Student: The target is a thioesterase from Rhodospirillales: MAISAPLSVFRTRVRPDWVDYNHHLNDGYYLVIMSLGTDAFQDMIGMSDAERRATKTTIYTLEAHVNYLREIKEGEEVEVRTQLIGFDQKRFQLFHTLHTARLGEEVAATSEFMLVNIDTSGEPKSAPFRPEVAAKLAEVMEAHKALPLPPNSGRAIALPRKK

The starting design is a 90-residue minibinder: GKSFIRYLSIYIRRPEESLDDRKGFRRFLQALMEIFAKYPKKPTEEEFEELVADVENLLNRSGLPVQVELEYEDDGKKYSVLVPAPRKSH

Here is the predicted structure of the unmutated complex.
Amino acid sequence: MAISAPLSVFRTRVRPDWVDYNHHLNDGYYLVIMSLGTDAFQDMIGMSDAERRATKTTIYTLEAHVNYLREIKEGEEVEVRTQLIGFDQKRFQLFHTLHTARLGEEVAATSEFMLVNIDTSGEPKSAPFRPEVAAKLAEVMEAHKALPLPPNSGRAIALPRKK
Amino acid sequence: GKSFIRYLSIYIRRPEESLDDRKGFRRFLQALMEIFAKYPKKPTEEEFEELVADVENLLNRSGLPVQVELEYEDDGKKYSVLVPAPRKSH
């Protein structure tokens, strides 16, 4: 099956209890919504909850980075789109964008996740992906390799500064 | 309007000390987001200091070796705060 580039992994409608006093999506829910997109991506590559239990593996988050760009209004439908930035034997890096129809080509937020495969058969430790998971990551990577790298991809944590 | 906080970074260097992405890390994210929800989108300096203190308390209670960076913009200038703050003996 053709793999879209980027993926459209998750849609939801902003609920009234997710908004602040201005009727805009609370800043906290941007990252929560995009992390649900990470879940959907992982289900697609063979890391669903059932598959994790059966194989005694899981995914740990090493890094999460978020840019807050535009407000999202109460009642809007939001869509998470996802680009696989890269992967190696144990880790993969996702970039999400958060969209609404009102914003057109502009995105409300971006996030980037660095994730690592963990063997849980004993004390948790990083381990290579199962071959079928690695194969699915390779398929997504082939579809996404022509996408431009997003701004701020791979940004490192900076120390505090004062002028 | 947009958030006073422009950028958030969460960083865990040791994989074995991190959290499962759907359970532990999601729960940590939700706790962090509840802290942000207590403050206006453009907090006063005092309110921002309280927000930073709340984040530091969360990190301490969790016992996680997590580093959080907040970047905010005030009057066209960008500022960064690292929580917990780096320590240096003087």
């Amino acid at each position: 099956m053709a793999i879209s580039a980027p993926l459209s992994v998750f849609r939801t409608r902003v609920r009234p209890d997710w908004v602040d006093y201005n009727h805009h999506l609370n800043d906290g829910y941007y990252l929560v919504i995009m992390s649900l997109g990470t879940d959907a991506f992982q289900d697609m590559i063979g890391m669903s909850d059932a598959e994790r239990r059966a194989t005694k593996t899981t995914i740990y988050t090493l890094e999460a980075h978020v840019n807050y760009l535009r407000e999202i209004k109460e009642g809007e439908e939001v869509e998470v789109r996802t680009q696989l930035i890269g992967f190696d034997q144990k880790r993969f890096q996702l970039f999400h964008t958060l969209h609404t129809a009102r914003l057109g080509e502009e995105v409300a937020a971006t996030s980037e996740f660095m994730l690592v495969n963990i063997d849980t058969s004993g004390e948790p430790k990083s381990a290579p992906f199962r071959p079928e998971v690695a194969a699915k990551l390779a398929e997504v990577m082939e579809a996404h390799k022509a996408l431009p790298l997003p701004p701020n991809s791979g940004r490192a944590i900076a120390l505090p500064r004062k002028k | 309007g947009k958030s006073f906080i422009r950028y958030l970074s969460i960083y865990i260097r040791r994989p074995e000390e991190s959290l499962d992405d759907r359970k532990g890390f999601r729960r940590f994210l939700q706790a962090l987001m509840e802290i942000f929800a207590k403050y206006p989108k453009k907090p006063t300096e005092e309110e921002f200091e309280e927000l930073v203190a709340d984040v530091e308390n969360l990190l301490n209670r969790s016992g996680l070796p997590v580093q959080v960076e907040l970047e905010y913009e005030d009057d066209g200038k960008k500022y960064s705060v690292l929580v917990p703050a780096p320590r240096k003996s003087h």

Where does it sit?

Tutor: Along the target's strand from T58 to Y68, and against the helical surface around L31, S35 and D39. Every structure and outcome here is computed, with no experimental confirmation.

Student: Tell me plainly whether E16V+K41E helps or harms binding.

Tutor: It helps, as predicted, and becomes the template, our best design so far. The contacts don't explain why. Loop position 16 goes from grazing the target's P124 to grazing Y60, and E41 lands near a like charge, the target's D20.

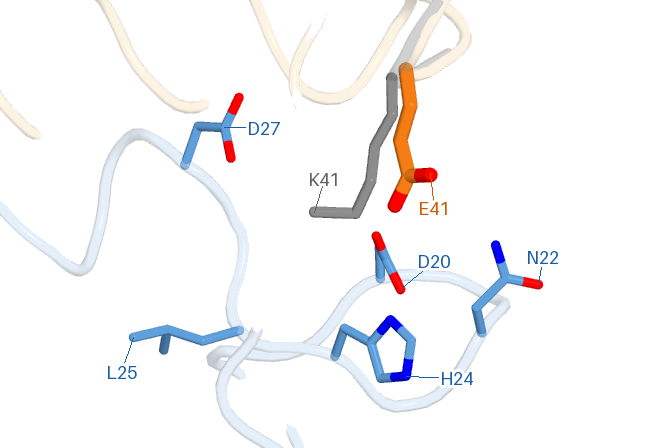
K41E near the target's D20, N22 and H24, with the old side chain gray, the new one orange and target residues blue. Only one of the repeated predictions is pictured each time, with dashes for its possible hydrogen bonds; some don't hold up in repeat predictions, and the text doesn't count them.

Student: I'm deciding whether to order R22Y+F25L+E71D. Does it bind better or worse than the template?

Tutor: Far worse in the prediction, with no reliable pose. The template's R22 forms salt bridges with the target's D39, D43 and D49, which tyrosine cannot do. That may be the main loss, but F25's packing on target T61 and E71's bridge to R155 are also at stake.

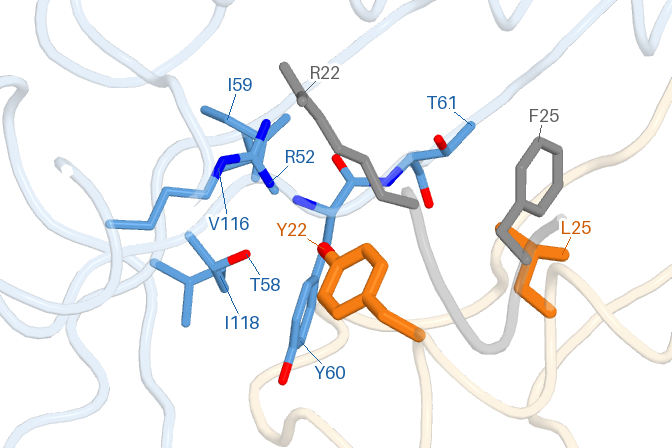
R22Y and F25L laid onto the earlier pose, near the target's R52, I59 and T61.

Student: Is I12A+Q30Y worse at binding than the template?

Tutor: No, it's predicted to be better, and becomes the template. A12 keeps its backbone hydrogen bond to the target's L62, while binder L19 gains one to T61. On the helix, Q30 only brushes the target's V32, whereas the broad Y30 ring packs against Y29 and V32. Either edit could be responsible.

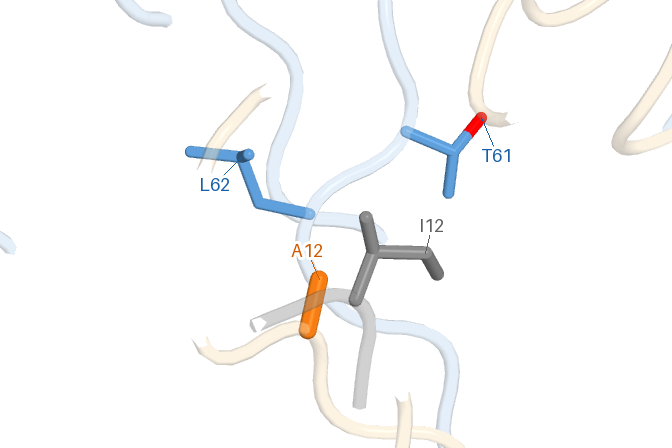
I12A beside the target's T61 and L62.

Student: Does S9H+I10S gain or lose affinity?

Tutor: It loses a great deal of predicted affinity. The pose shifts: H9 pairs with the target's L62, where S9 had hydrogen-bonded to H65, and binder positions 6, 8 and 10 lose their backbone bonds to Y68, V66 and A64. Serine favors strands less than isoleucine, which may help explain the slip.

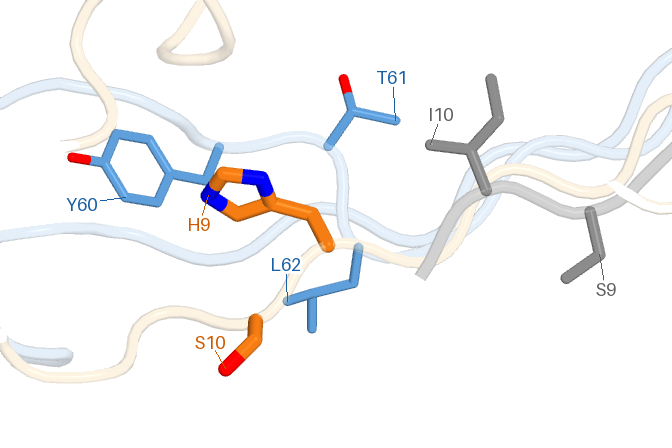
S9H and I10S, with the old binder laid onto the new pose, near the target's Y60, T61 and L62.

Student: Determine whether binding rises after Y7M+E69Y.

Tutor: No, predicted binding stays flat, so the template stands. M7 still touches the target's R155 but loses tyrosine's hydrogen bond and packing with H65. Y69 reaches target I157, where glutamate had no steady partner, perhaps compensating.

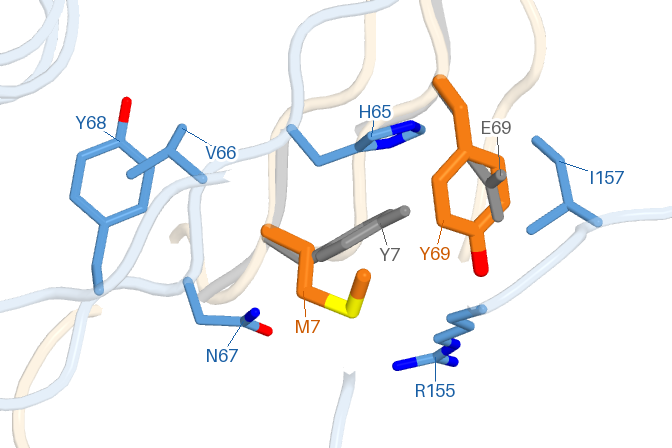
Y7M and E69Y near the target's H65, R155 and I157.

Student: Does D21N+L29F help or harm?

Tutor: It harms predicted binding. Binder D21 forms a salt bridge with the target's R52 and hydrogen-bonds to Q42 and the I59 backbone. Neutral N21 trades all that for a hydrogen bond to D39. F29 adds target S35 to leucine's contacts with L31 and V32, so both edits alter the interface and neither can be singled out.

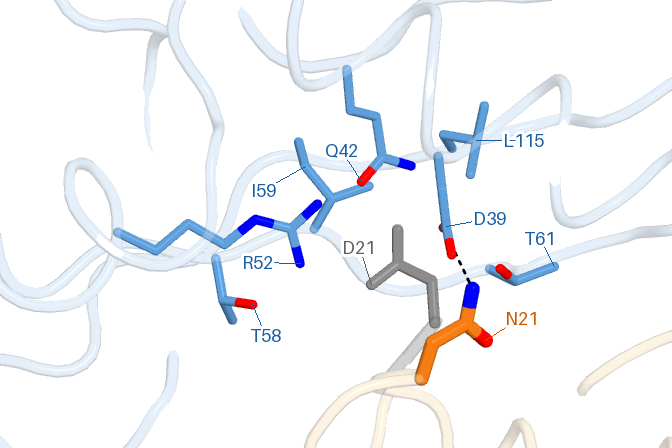
D21N near the target's D39, Q42, R52 and I59.

Student: Would I5L+Y11R+M33A bind better or worse, if I ordered it?

Tutor: Better; predicted binding improves, and this is the new template. Y11 simply lies against the target's E63, while positively charged R11 adds a salt bridge. L5 extends its packing from target Y68 to D27. Small A33 stays against the target's G28 and Y29 and makes a backbone hydrogen bond to N26. The edits share the credit.

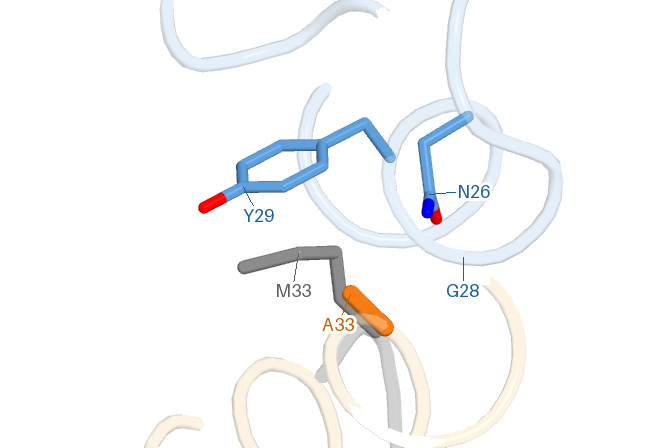
M33A beside the target's N26, G28 and Y29.

Student: Is R26K+A37G worse than that template?

Tutor: No, they're comparable in the prediction, and the template stays. Lysine keeps arginine's positive charge, its hydrogen bond to the target's S35 and its salt bridge with D39. Position 37 only skims target N26 either way.

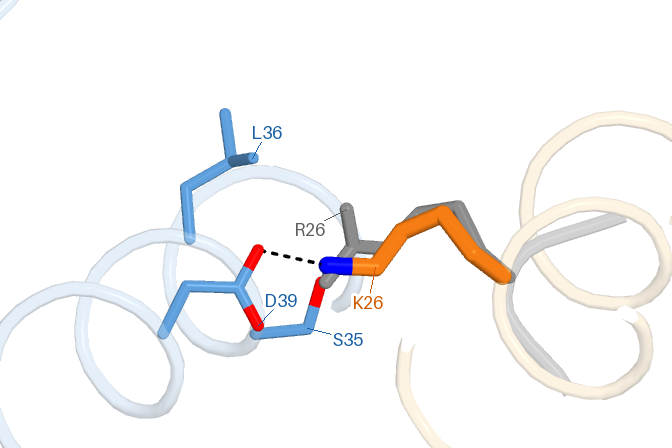
R26K near the target's S35, L36 and D39.

Student: Explain whether S18Q+L29F+V52A gains or loses affinity.

Tutor: It loses predicted affinity. Binder positions 18 and 52 have no lasting target contact before or after. F29 again spreads onto the target's S35, and the ring may be too bulky there, though V52A could affect the binder's own fold.

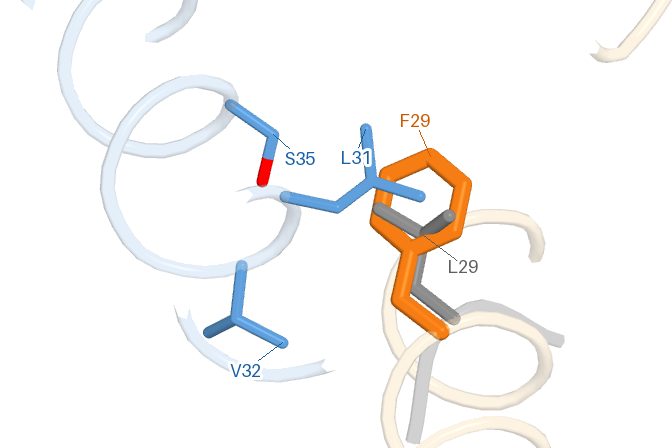
L29F against the target's L31, V32 and S35.

Student: Does binding rise after F25M+F48L?

Tutor: No, it's predicted to fall. The F25 ring rests on the target's T61, while flexible M25 only brushes T61, A64 and F113. Position 48 shows no steady target contact, so any effect there is probably indirect.

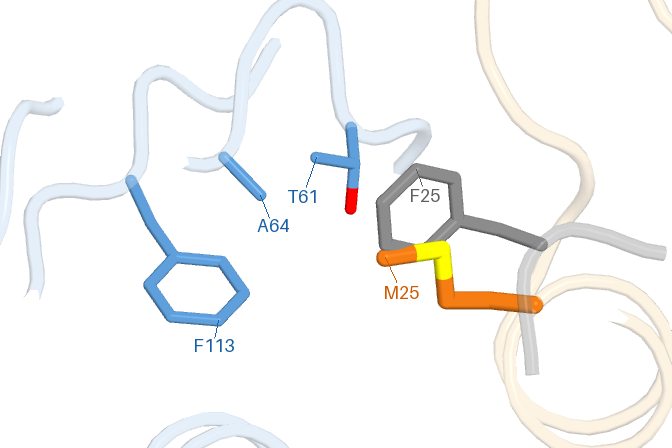
F25M near the target's T61, A64 and F113.

Student: Tell me whether S18Q+L29F helps or harms.

Tutor: It harms predicted binding, so V52A isn't needed for a drop. Q18 still finds no stable partner, while F29 leaves the target's V32 and touches L31, S35 and F113. Reaching more residues need not mean fitting better.

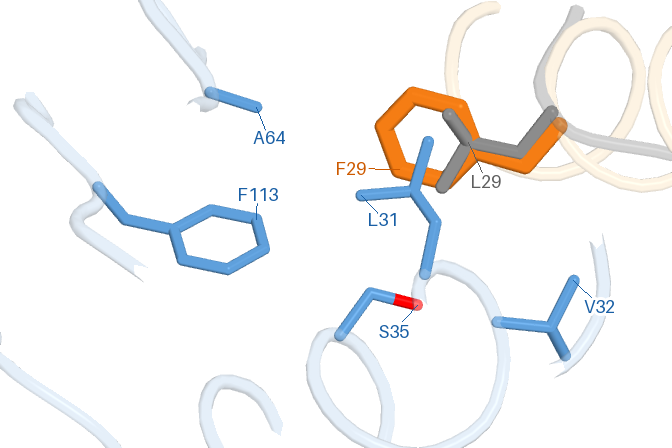
L29F near the target's L31, V32, S35 and F113.

Student: I'm considering ordering P15N+L29A. Better or worse?

Tutor: Worse; predicted binding drops. N15 gives up proline's packing on the target's Y60, and binder L19 and D20 lose contacts with Y60 and T58 respectively, suggesting that proline braces this loop. Shorter A29 keeps target L31 but loses V32.

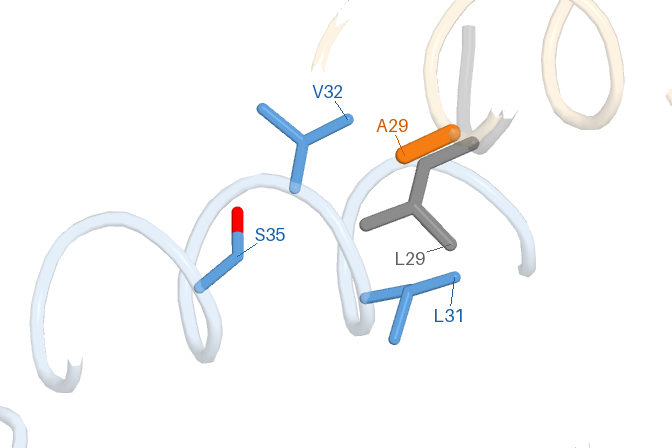
L29A near the target's L31, V32 and S35.

Student: Is R26M+L29M worse at binding?

Tutor: Yes, it's predicted to be worse. Uncharged M26 lies against the target's L36, losing the S35 hydrogen bond and D39 salt bridge that arginine and lysine both make. M29 retains target L31 and V32, which makes the lost charge the likelier cause.

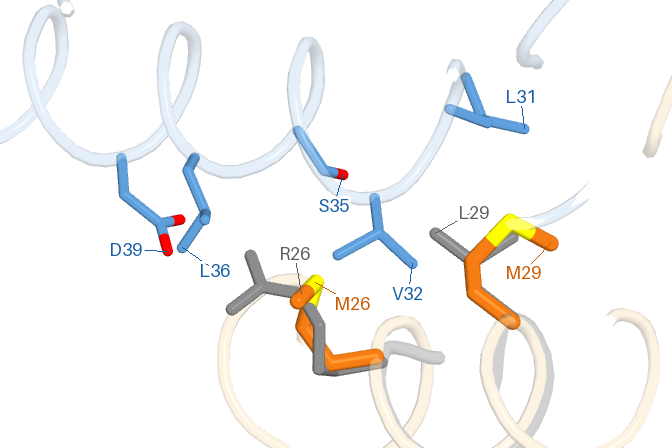
R26M and L29M near the target's L31, V32, L36 and D39.

Student: Does S3T+E17Q gain or lose affinity?

Tutor: Neither; predicted affinity is conserved, and the template remains. T3 exchanges serine's hydrogen bond to the target's D27 for packing on Y68. Position 17 stays at the fringe, just grazing target Y60 and now P124.

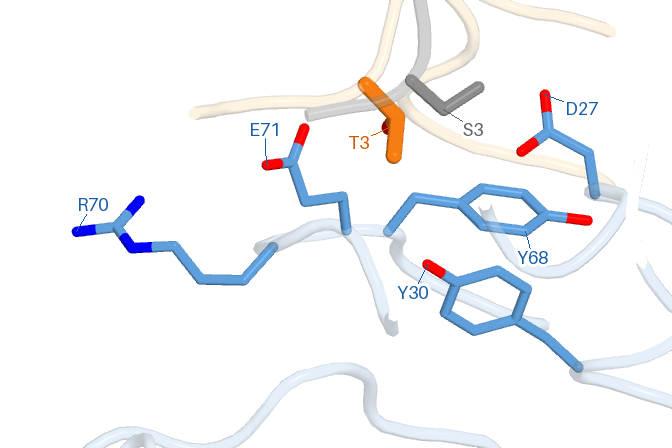
S3T near the target's D27 and Y68.

Student: Determine whether binding rises after Y7F+I10V.

Tutor: No, it stays flat in the prediction, so neither edit is kept. F7 preserves the ring's contacts with the target's H65 and R155 and adds N67, so the hydroxyl seems dispensable. V10, branched and strand-favoring like isoleucine, keeps the backbone bond to target A64.

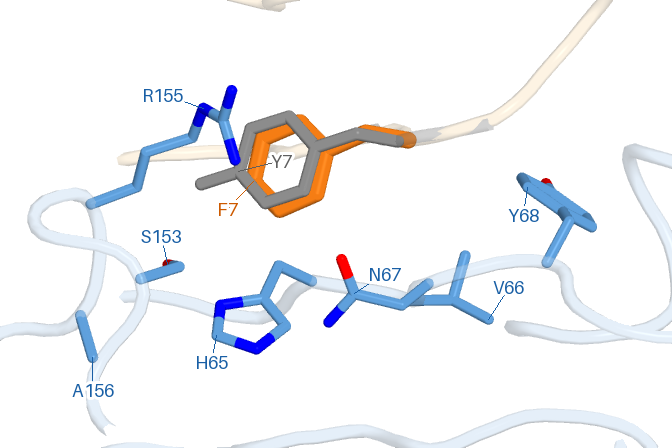
Y7F near the target's H65, N67 and R155.

Student: Does S18Q+L19A+L29F help or harm?

Tutor: It harms predicted binding. A19 loses leucine's packing on the target's Y60 and the backbone bond to T61. Q18 now hydrogen-bonds to T61, but binder D20 lets go of T58 and Y60. F29 again trades target V32 for S35.

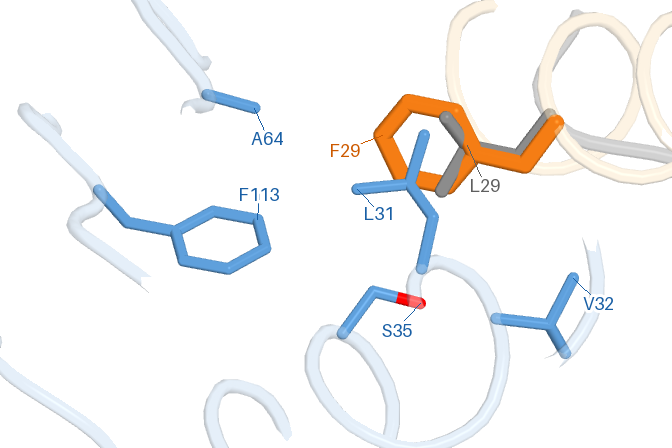
L29F near the target's L31, V32 and S35.

Student: Which design comes out best overall?

Tutor: The one carrying I5L+Y11R+I12A+E16V+Q30Y+M33A+K41E. It has a confident modelled interface and is predicted to bind far better than the start: GKSFLRYLSIRARRPVESLDDRKGFRRFLYALAEIFAKYPEKPTEEEFEELVADVENLLNRSGLPVQVELEYEDDGKKYSVLVPAPRKSH

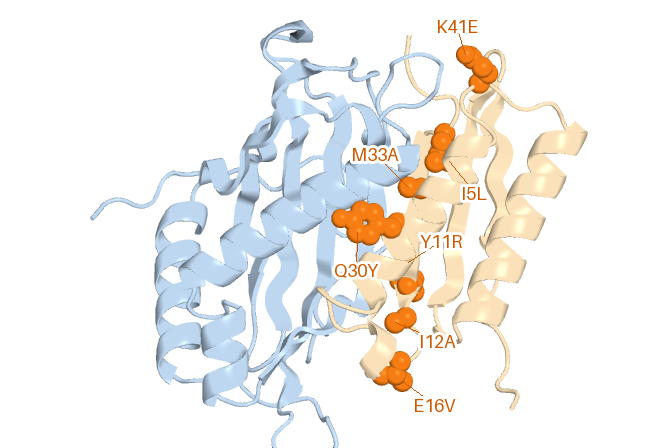
The whole final complex, with the target pale blue, the binder pale orange and side chains that differ from the start as orange spheres.

Student: So what does this target want from a binder?

Tutor: The predictions favor a strand whose positions 6, 8, 10 and 12 pair with the target's Y68, V66, A64 and L62, with isoleucine or valine at 10 and arginine at 11 facing E63. In the binder's loop, they favor P15 and L19 against target Y60, D21 opposite R52, and R22 among the acidic D39, D43 and D49.

On the binder's helix, they favor F25 on target T61, a positive charge at 26 for D39, L29 on L31 and V32, an aromatic at 30 and a small residue at 33. Binder positions 3, 7, 17 and 37 appear more tolerant.

Since the edits come in groups, individual preferences are inferences. Still, the predictions argue against disturbing the strand pairing, neutralizing the binder's charges at 21, 22 or 26, loosening its loop, or replacing L29, since every variant that does so fares worse.